# Designing an antibody Fv against a cation transporter

The target was a cation transporter, or possibly one domain of it.

Target sequence: MRITLEELRASNDLVIDLLEIISLEGQHYMARLTLDGRELLLSDKRGITSLFRSSWEIQDTLATFRVRETQVVHPSAYHEMVGMEPAEIEPMRIRIQREKS

Starting Fv: VH: QVQLVQSGAEVKKPGASVKVSCKASGYTFTDYIMNWMRQAPGQGLEWMGWIIPKYGITTYADKFQGRVTFTLDTSISTAYMELSRLRSDDTAVYYCARAVFIRGQDIIDKWGQGTLVTVSS VL: DVVMTQSPLSLPVTLGQPASISCRSSQSLVFLGGKILLHWYLQKPGQSPQLLIYLASYRFWGVPDRFSGSGSGTDFTLKISRVEAEDVGVYYCMQTIREPDTFGQGTKLEIK

Backbone model:
């Protein structure tokens, strides 16, 4: 499911429970937000997923929001998945400490 | 015309796995989120999760986490759902369903015909 | 999980008469910007579900005008102004405010 920056900015009391910065091929990143128990992809107003060049760009874009936890997520990118069952593949997750206090 | 055509019925023993296919046509496969649902005989609908075809990014309902995997072959516009360690209460009709983006929300507007998976000893 | 409760579970209706189906949620379905994340589906006998109403009150493309949806917060209603033979099936409400997405138990509409 998707959300735009405009929609996020329309709320004064918004708390983002989890920000997932998902690393993609080609040094691109996307943002997934957990908001009130729902996972939402940061997208433009056409519903196209917003792509960023760095984890820092996403954090800057969302700097005005309260975020409880931020993670960098590296989905499995095994090009040769021989011998692995799909359910055995887990994304790598790295928790980011907040720099702003 | 938008169509989602699923693979045929399957009969499995407890402990096996099943992989259901869902071939999309009549639209740009990578532009829309694909959902998976199931319906046990004589019962209501149950949501299993979704996948973003363009990036392969998934969300699974907690009940199925660790047993279900959604995958894709974008070259043939096909989504797959694999459910492992099957048990008798996994007997159901399994549906793929695409969502369109309307009024800022992803809305499920088209369902596949369903695939009966029977798990029996 | 958000519990969706439909009433009645069985709805025998005389052809040409109105029908009304209630759906209640255990939590508010009001999302950012006032959007109500409740949808209605019809599953006709032997068929997969089809979308009728989305966001509580919007009729999906091709759905007859005799169908209407209303409600707010936790209480929602689907109305059929004059039931036709093709309306037979099981009606489900669905919420998408919180994962996992959940459905009501279904309301089986039958012609008397």
């Amino acid at each position: 499911m998707r959300i735009t920056l405009e929609e996020l900015r329309a709320s004064n009391d918004l708390v983002i429970d989890l920000l997932e910065i998902i690393s993609l091929e080609g040094q691109h990143y996307m943002a997934r937000l957990t908001l009130d128990g729902r996972e939402l992809l940061l997208s433009d107003k056409r519903g196209i997923t917003s792509l960023f060049r760095s984890s820092w760009e996403i954090q800057d874009t969302l700097a005005t929001f309260r975020v409880r936890e931020t993670q960098v997520v590296h989905p499995s990118a095994y090009h040769e998945m021989v011998g692995m069952e799909p359910a055995e593949i887990e994304p790598m997750r790295i928790r980011i400490q907040r720099e702003k206090s | 015309q938008v169509q989602l055509v699923q693979s045929g019925a399957e009969v499995k023993k407890p402990g096996a796995s099943v992989k259901v296919s869902c071939k999309a046509s009549g639209y740009t496969f990578t532009d829309y989120i694909m959902n998976w649902m199931r319906q046990a005989p004589g019962q209501g609908l149950e949501w299993m999760g979704w996948i973003i075809p363009k990036y392969g990014i998934t969300t699974y309902a907690d009940k199925f986490q660790g047993r279900v995997t959604f995958t894709l072959d974008t070259s043939i516009s096909t989504a797959y759902m694999e459910l492992s360690r099957l048990r008798s209460d996994d007997t159901a009709v399994y549906y793929c369903a695409r969502a369109v983006f309307i009024r800022g929300q992803d809305i499920i507007d088209k369902w596949g015909q369903g695939t009966l998976v029977t798990v029996s000893s | 999980d958000v519990v969706m409760t439909q009433s009645p579970l069985s709805l025998p209706v005389t052809l040409g008469q109105p029908a009304s189906i209630s759906c209640r949620s255990s939590q508010s379905l009001v999302f950012l910007g006032g959007k109500i994340l409740l949808h209605w589906y019809l599953q006709k006998p032997g068929q997969s579900p089809q979308l009728l109403i989305y966001l509580a009150s919007y009729r999906f493309w091709g759905v007859p005008d005799r169908f209407s949806g209303s409600g707010s917060g936790t209480d929602f209603t689907l109305k059929i102004s004059r039931v036709e033979a093709e309306d037979v099936g099981v009606y489900y409400c669905m919420q998408t405010i919180r994962e996992p997405d959940t459905f009501g138990q279904g309301t089986k509409l039958e012609i008397k």

The site combined the target's N-terminus (Met1, Arg2 and nearby Glu7), a hydrophobic strand surface (Ile22, Leu24, Met30) and a stretch of strand and loops from Asp36 to Thr49. Binder residues are labelled heavy or light, and numbering is sequential along each chain. All structures and binding outcomes here were computed, and none was measured experimentally.

## 1. Heavy p.Ile33Phe, p.Phe101Tyr and p.Gln105Glu

In the starting design, heavy Ile33 in CDR-H1 lay against target Met1 and Arg2. In CDR-H3, heavy Phe101 touched target Arg2, Arg46 and Gly47, and heavy Gln105 grazed Glu7. With the three edits, the binder's predicted hold was essentially unchanged.

Heavy Phe33 traded target Met1 for Leu41, and heavy Tyr101 kept the old contacts. Heavy Glu105 gained a salt bridge to target Arg38 while light Glu99 lost its own, so gains and losses may have cancelled. The starting design was retained.

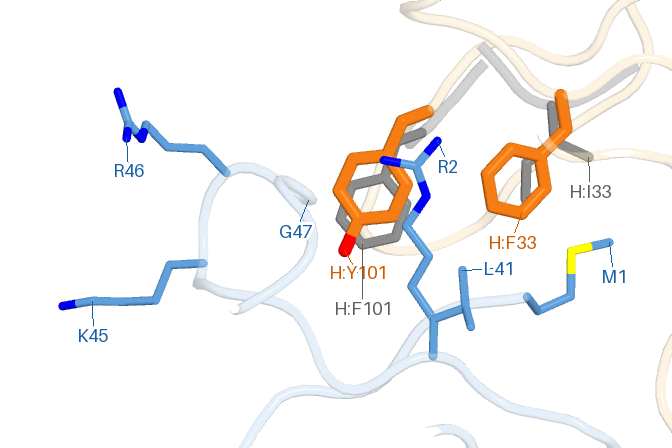
Heavy p.Phe101Tyr and p.Ile33Phe near target Met1, Arg2, Leu41 and Arg46, with old side chains gray, new ones orange and target residues blue. The close-ups each come from a single predicted structure, whose polar contacts are dashed; some don't hold up in repeat predictions, and the text doesn't count them.

## 2. Heavy p.Thr59Tyr, light p.Phe31Leu and p.Ile97Gln

Heavy Thr59 hydrogen-bonded to target Glu39, light Phe31 rested on target Leu40, and light Ile97 scarcely reached target Arg38. The computed binding call was a large loss. No reliable pose emerged, so the contacts could not show which edit was responsible.

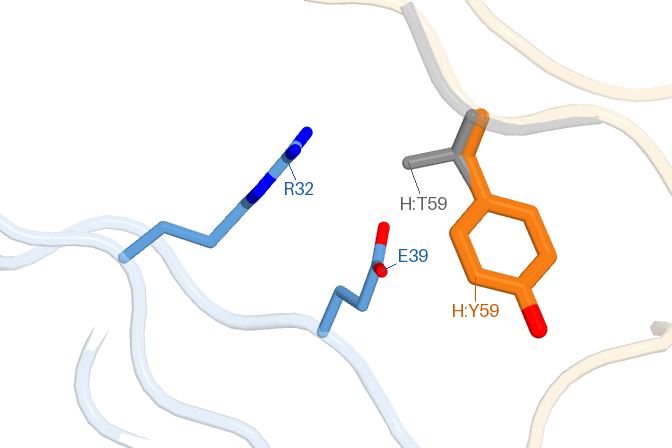
Heavy p.Thr59Tyr laid onto the earlier pose, near target Arg32 and Glu39.

## 3. Light p.Phe31Asn, p.Thr96Gln and p.Asp101Ser

Light Phe31 touched target Leu40, while the light Thr96 backbone and light Asp101 carboxylate both held target Arg38. There was reason to expect much weaker binding from these edits. The binder could not be placed confidently. Removing a hydrophobic contact and a salt bridge together was a plausible cause.

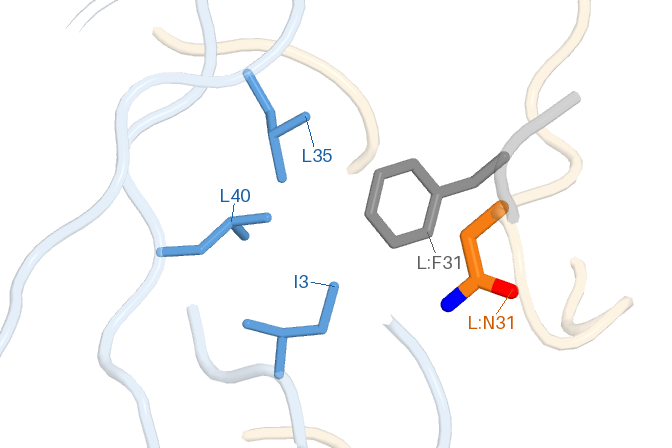
Light p.Phe31Asn near target Ile3, Leu35 and Leu40.

## 4. Heavy p.Ile57Val and p.Gly104Asp, light p.Glu99Gln

Heavy Ile57 met target Ile22, and heavy Gly104 skimmed target Arg2 and Glu7. Light Glu99 made a backbone hydrogen bond with target Gly37 and a salt bridge with Arg38, but sat near the like-charged Glu39. Computationally, the edited binder bound comparably to the best design so far and did not replace it.

Heavy Val57 kept its contact, and heavy Asp104 paired with target Lys45. Light Gln99 leaned on target Glu39 but gave up both bonds, and light Lys35 lost its salt bridge to target Glu7, suggesting an even trade.

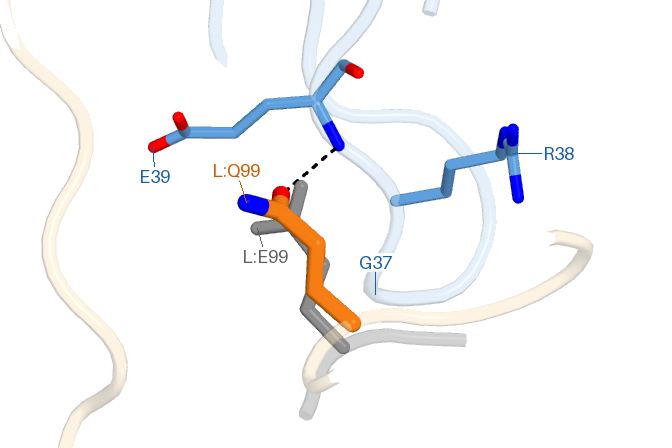
Light p.Glu99Gln beside target Gly37, Arg38 and Glu39.

## 5. Light p.Ile97Trp, p.Arg98Tyr and p.Asp101Arg

In CDR-L3, light Ile97 brushed target Arg38, light Arg98 engaged target Asp36, and light Asp101 formed a salt bridge with target Arg38. Calculations indicated that the edits strongly disfavored complex formation. The pose was uncertain, but reversing the charge opposite an arginine may have contributed.

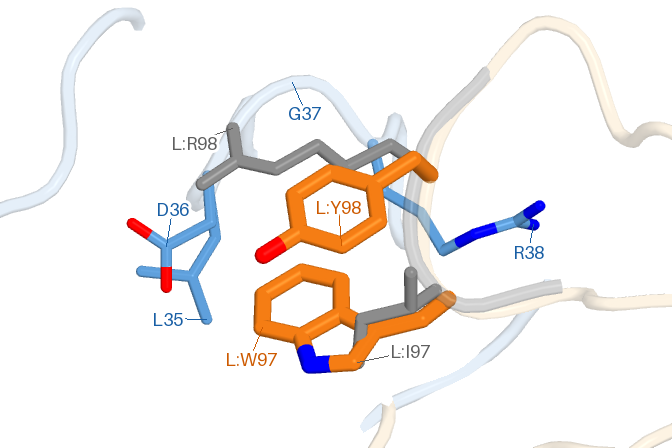
Light p.Ile97Trp and p.Arg98Tyr laid onto the earlier pose, near target Asp36, Gly37 and Arg38.

## 6. Light p.Arg98Tyr

Light Arg98, edited alone here, lay against target Asp36 and hydrogen-bonded to its backbone. In the tyrosine variant, the predicted hold was far weaker, with no dependable pose. This edit could by itself have accounted for design 5, probably because a neutral ring suits the acidic loop less well than a flexible, positive side chain.

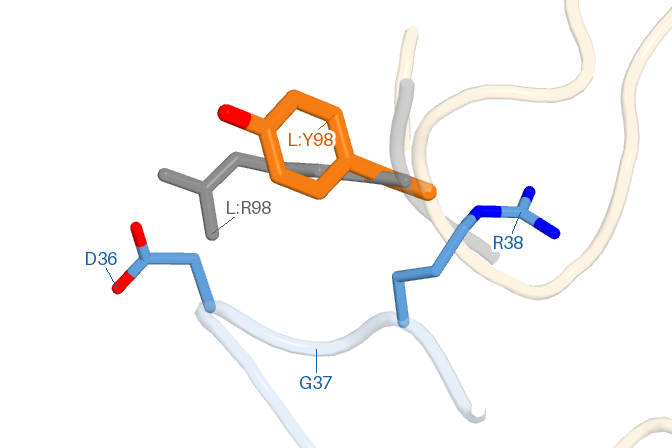
Light p.Arg98Tyr beside target Asp36, Gly37 and Arg38.

## 7. Heavy p.Ile57Phe and p.Gly104Gln, light p.Asp101Val

Heavy Ile57 touched target Ile22, heavy Gly104 made only glancing contact, and light Asp101 paired with target Arg38. The predicted binding call was a loss, and the geometry was unresolved. Every design that replaced light Asp101 had fared worse, which pointed to its salt bridge, although other edits always came with it.

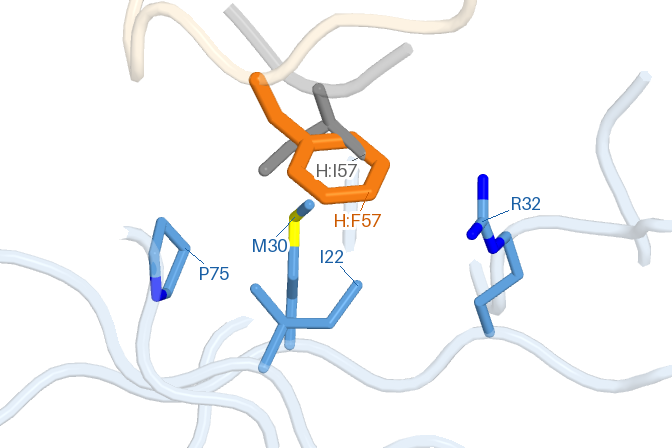
Heavy p.Ile57Phe near target Ile22, Met30 and Arg32.

## 8. Heavy p.Ile33Phe and p.Ile52Phe, light p.Gly33Leu

Heavy Ile33 contacted target Met1 and Arg2, and heavy Ile52 in CDR-H2 contacted target Leu41. Light Gly33 in CDR-L1 had no steady partner. There was reason to expect much stronger binding, and this became the best design so far.

Heavy Phe33 spanned target Met1, Arg2 and Leu41, heavy Phe52 stayed on Leu41, and light Leu33 reached the target helix at Glu7 and Ala10. The heavy Asp31 backbone also gained a hydrogen bond to target Arg2. Larger nonpolar side chains probably filled the interface better. No single edit could be credited, and heavy p.Ile33Phe had brought no net gain as part of design 1.

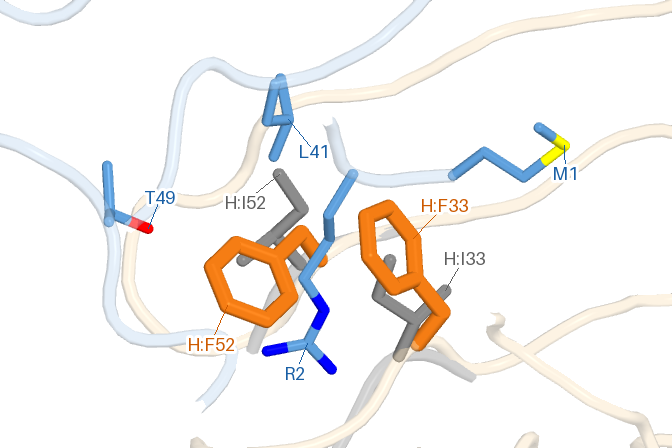
Heavy p.Ile33Phe and p.Ile52Phe near target Met1, Arg2, Leu41 and Thr49.

## 9. Light p.Thr96Asp

Light Thr96 hydrogen-bonded to target Arg38 through its own backbone. Computationally, the aspartate variant bound much like the best design so far and was not kept. The bond persisted, as one made by the main chain readily can, and the light Arg98 backbone added another to the same arginine. The new carboxylate formed no salt bridge, which may explain the lack of benefit.

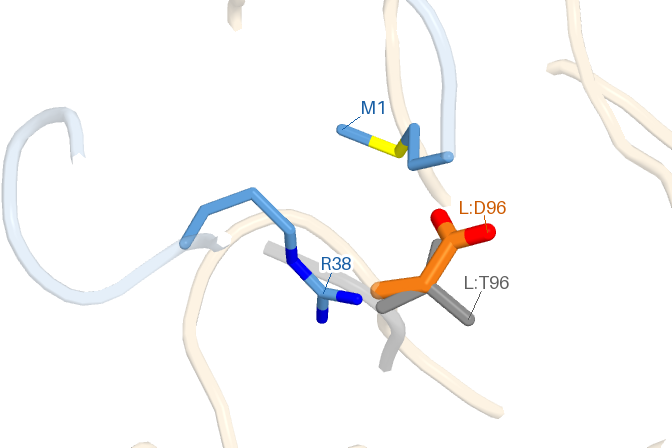
Light p.Thr96Asp near target Met1 and Arg38.

## 10. Light p.Glu99Asn

Light Glu99 bonded to the backbone of target Gly37 and Glu39 and paired with Arg38, while lying close to the Glu39 carboxylate. Calculations indicated that asparagine favored complex formation, and the edit was carried forward.

Light Asn99 gave up the salt bridge but kept the bond with target Gly37 and hydrogen-bonded to Glu39. Heavy Trp50 gained contact with target Met1 and Arg38, and heavy Thr59 moved its hydrogen bond from target Glu39 to Arg32. Relief of charge repulsion probably helped. Neutrality alone may not suffice, since the longer glutamine in design 4, alongside other edits, made neither of asparagine's bonds.

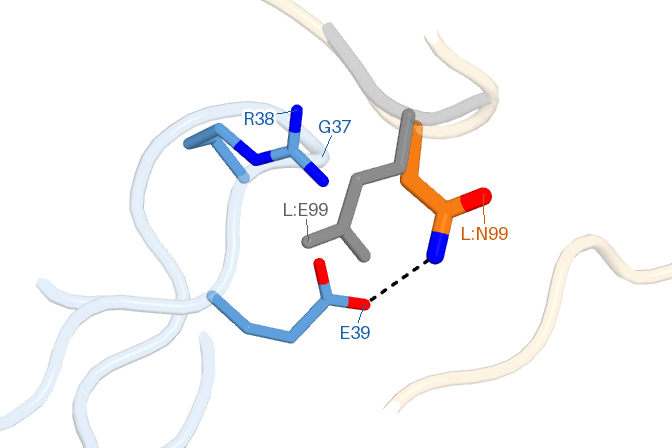
Light p.Glu99Asn beside target Gly37, Arg38 and Glu39.

## 11. Heavy p.Tyr32Phe

Heavy Tyr32 in CDR-H1 only grazed target Arg2. In the phenylalanine variant, the predicted hold was about the same, and the edit was set aside. The ring stayed peripheral, so the hydroxyl apparently contributed little.

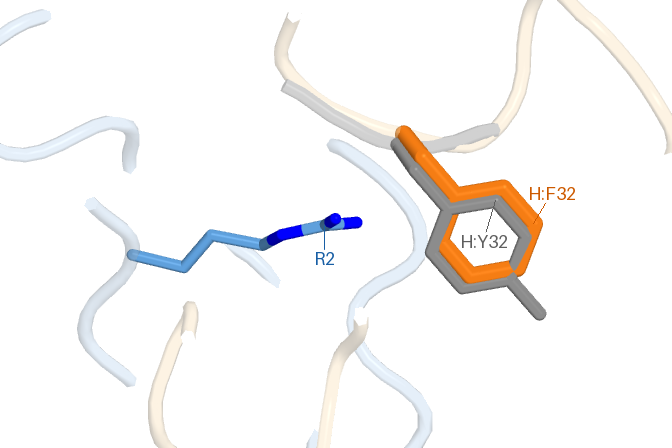
Heavy p.Tyr32Phe near target Arg2.

## 12. Heavy p.Asp106Pro

Heavy Asp106 in CDR-H3 touched target Met1 and held Arg2 by both a salt bridge and a hydrogen bond to its backbone. The computed binding call was a large loss, with no trustworthy pose. Proline can supply neither polar interaction and may also have distorted the loop.

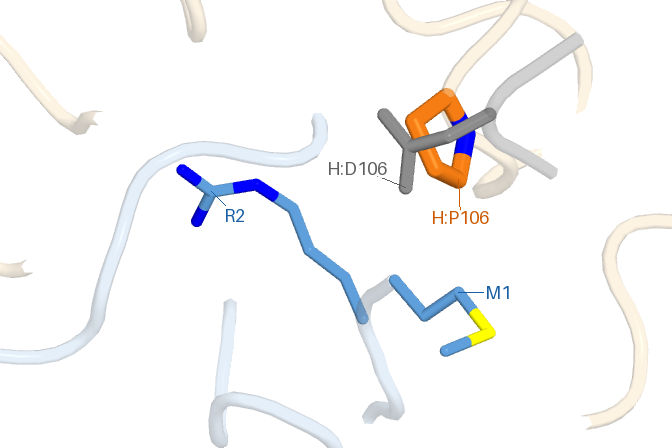
Heavy p.Asp106Pro beside target Met1 and Arg2.

## 13. Heavy p.Phe52Leu

Heavy Phe52 rested on target Leu41. There was reason to expect that leucine made binding much weaker. It hardly reached target Leu41, heavy Trp50 lost target Met1 and Arg38, and heavy Asp31 lost its bond to target Arg2. The ring seemed to support neighboring contacts as well as its own. Isoleucine had reached Leu41 in the starting design, so shape probably mattered along with size.

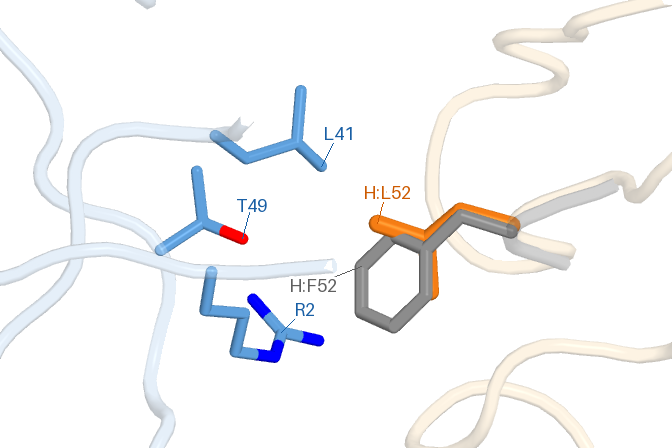
Heavy p.Phe52Leu near target Arg2, Leu41 and Thr49.

## 14. Heavy p.Thr59Arg and p.Asp106Trp, light p.Arg98Asn

Heavy Thr59 hydrogen-bonded to target Arg32, while heavy Asp106 and light Arg98 formed salt bridges with target Arg2 and Asp36, respectively. Computationally, this binder bound far less favorably than the best design so far. Its placement was unreliable. The removal of both charge pairs, or a new positive charge beside target Arg32, could have been responsible.

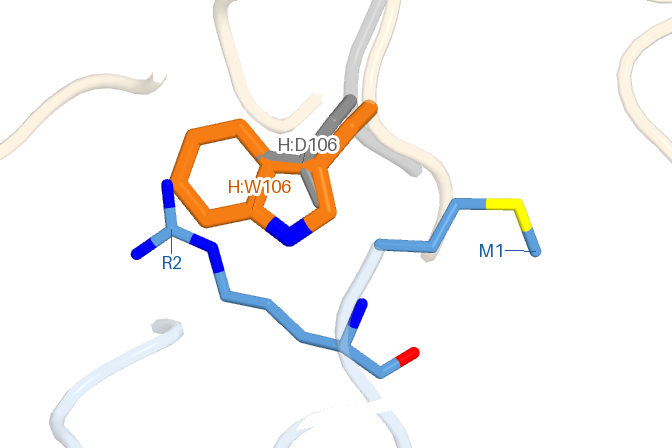
Heavy p.Asp106Trp laid onto the earlier pose, near target Met1 and Arg2.

## 15. Heavy p.Phe101Arg

Heavy Phe101 lay against target Arg2, Arg46 and Gly47. Calculations indicated that arginine strongly disfavored complex formation. It kept only the Gly47 contact and brought its charge close to target Arg2, making repulsion the likely cause. Packing shifted elsewhere too, with light Phe31 leaving target Leu40.

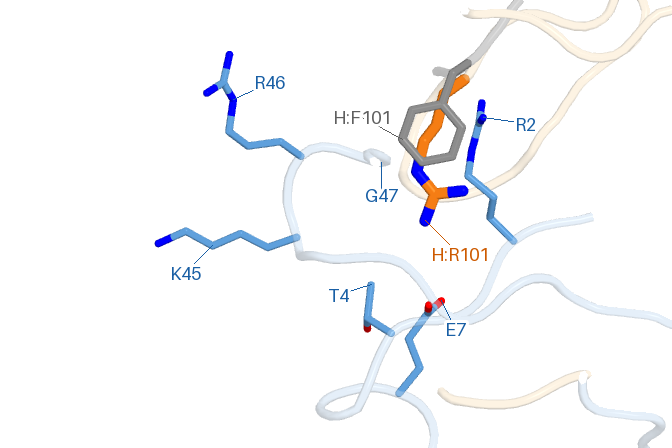
Heavy p.Phe101Arg near target Arg2, Lys45, Arg46 and Gly47.

## 16. Heavy p.Tyr55Phe

Heavy Tyr55 in CDR-H2 covered target Leu24, Met30 and Thr49. In the phenylalanine variant, the modelled hold was essentially unchanged, and tyrosine was retained. The new ring kept those contacts and added target Leu51, suggesting that this patch depended on the aromatic surface more than the hydroxyl.

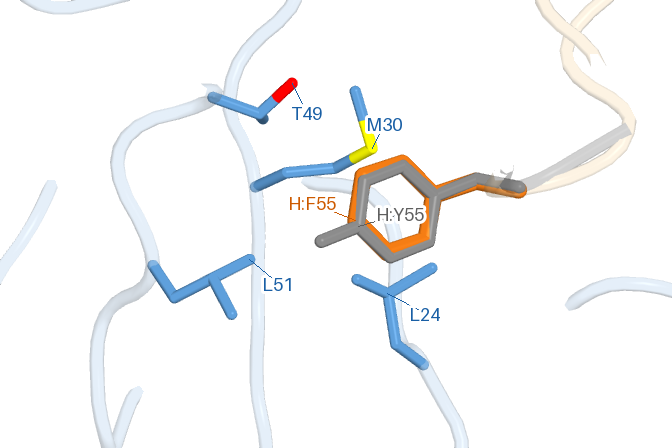
Heavy p.Tyr55Phe near target Leu24, Met30, Thr49 and Leu51.

## 17. Heavy p.Phe33Val

Heavy Phe33 bridged target Met1, Arg2 and Leu41. The predicted binding call for valine was a large loss. It only skimmed target Arg2, and contacts made by heavy Trp50, heavy Thr59 and light Leu37 also lapsed. Valine was probably too short for a space that isoleucine had partly filled and phenylalanine spanned.

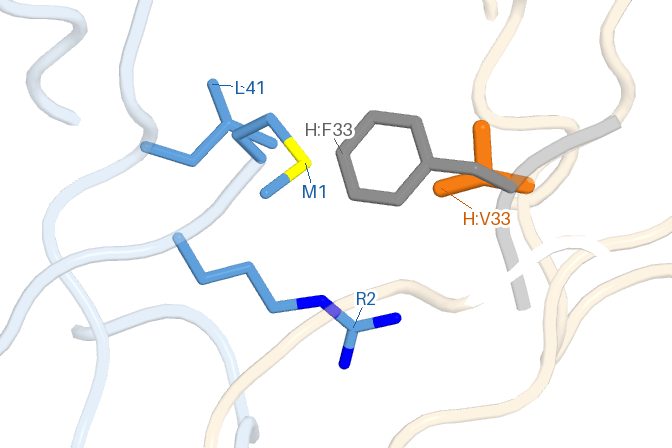
Heavy p.Phe33Val near target Met1, Arg2 and Leu41.

## The best design and what the predictions favored

Design 10 was the best overall, combining heavy p.Ile33Phe and p.Ile52Phe with light p.Gly33Leu and p.Glu99Asn. It was predicted to bind far better than the starting Fv, through a confidently modelled interface.

Final Fv: VH: QVQLVQSGAEVKKPGASVKVSCKASGYTFTDYFMNWMRQAPGQGLEWMGWIFPKYGITTYADKFQGRVTFTLDTSISTAYMELSRLRSDDTAVYYCARAVFIRGQDIIDKWGQGTLVTVSS VL: DVVMTQSPLSLPVTLGQPASISCRSSQSLVFLLGKILLHWYLQKPGQSPQLLIYLASYRFWGVPDRFSGSGSGTDFTLKISRVEAEDVGVYYCMQTIRNPDTFGQGTKLEIK

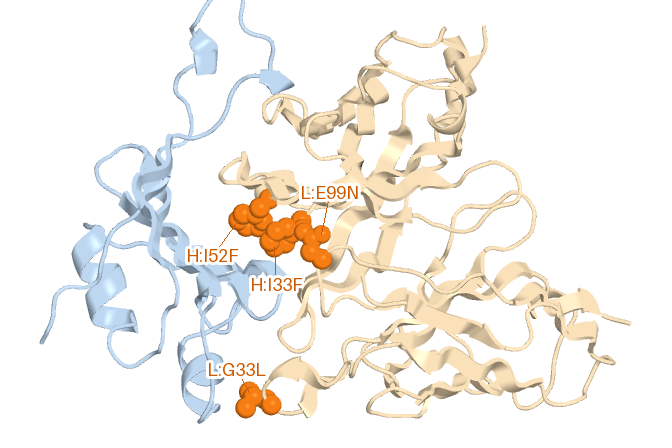
The whole final complex, with the target pale blue, the binder pale orange and side chains that differ from the start as orange spheres.

The predictions favored aromatic rings at heavy 33 and 52, around target Met1, Arg2 and Leu41, and an uncharged ring at heavy 101 against the target's arginines. Either tyrosine or phenylalanine served at heavy 55. Leucine at light 33 added contact with the target helix, though it was never tested alone.

Among polar positions, they favored aspartate at heavy 106 for target Arg2, arginine at light 98 for target Asp36 and, less certainly, aspartate at light 101 for target Arg38. Light 99 did best with a short, neutral amide beside target Glu39. The predictions argued against shrinking heavy 33 or 52, placing a positive charge at heavy 101, or removing the charged partners of target Arg2 and Asp36.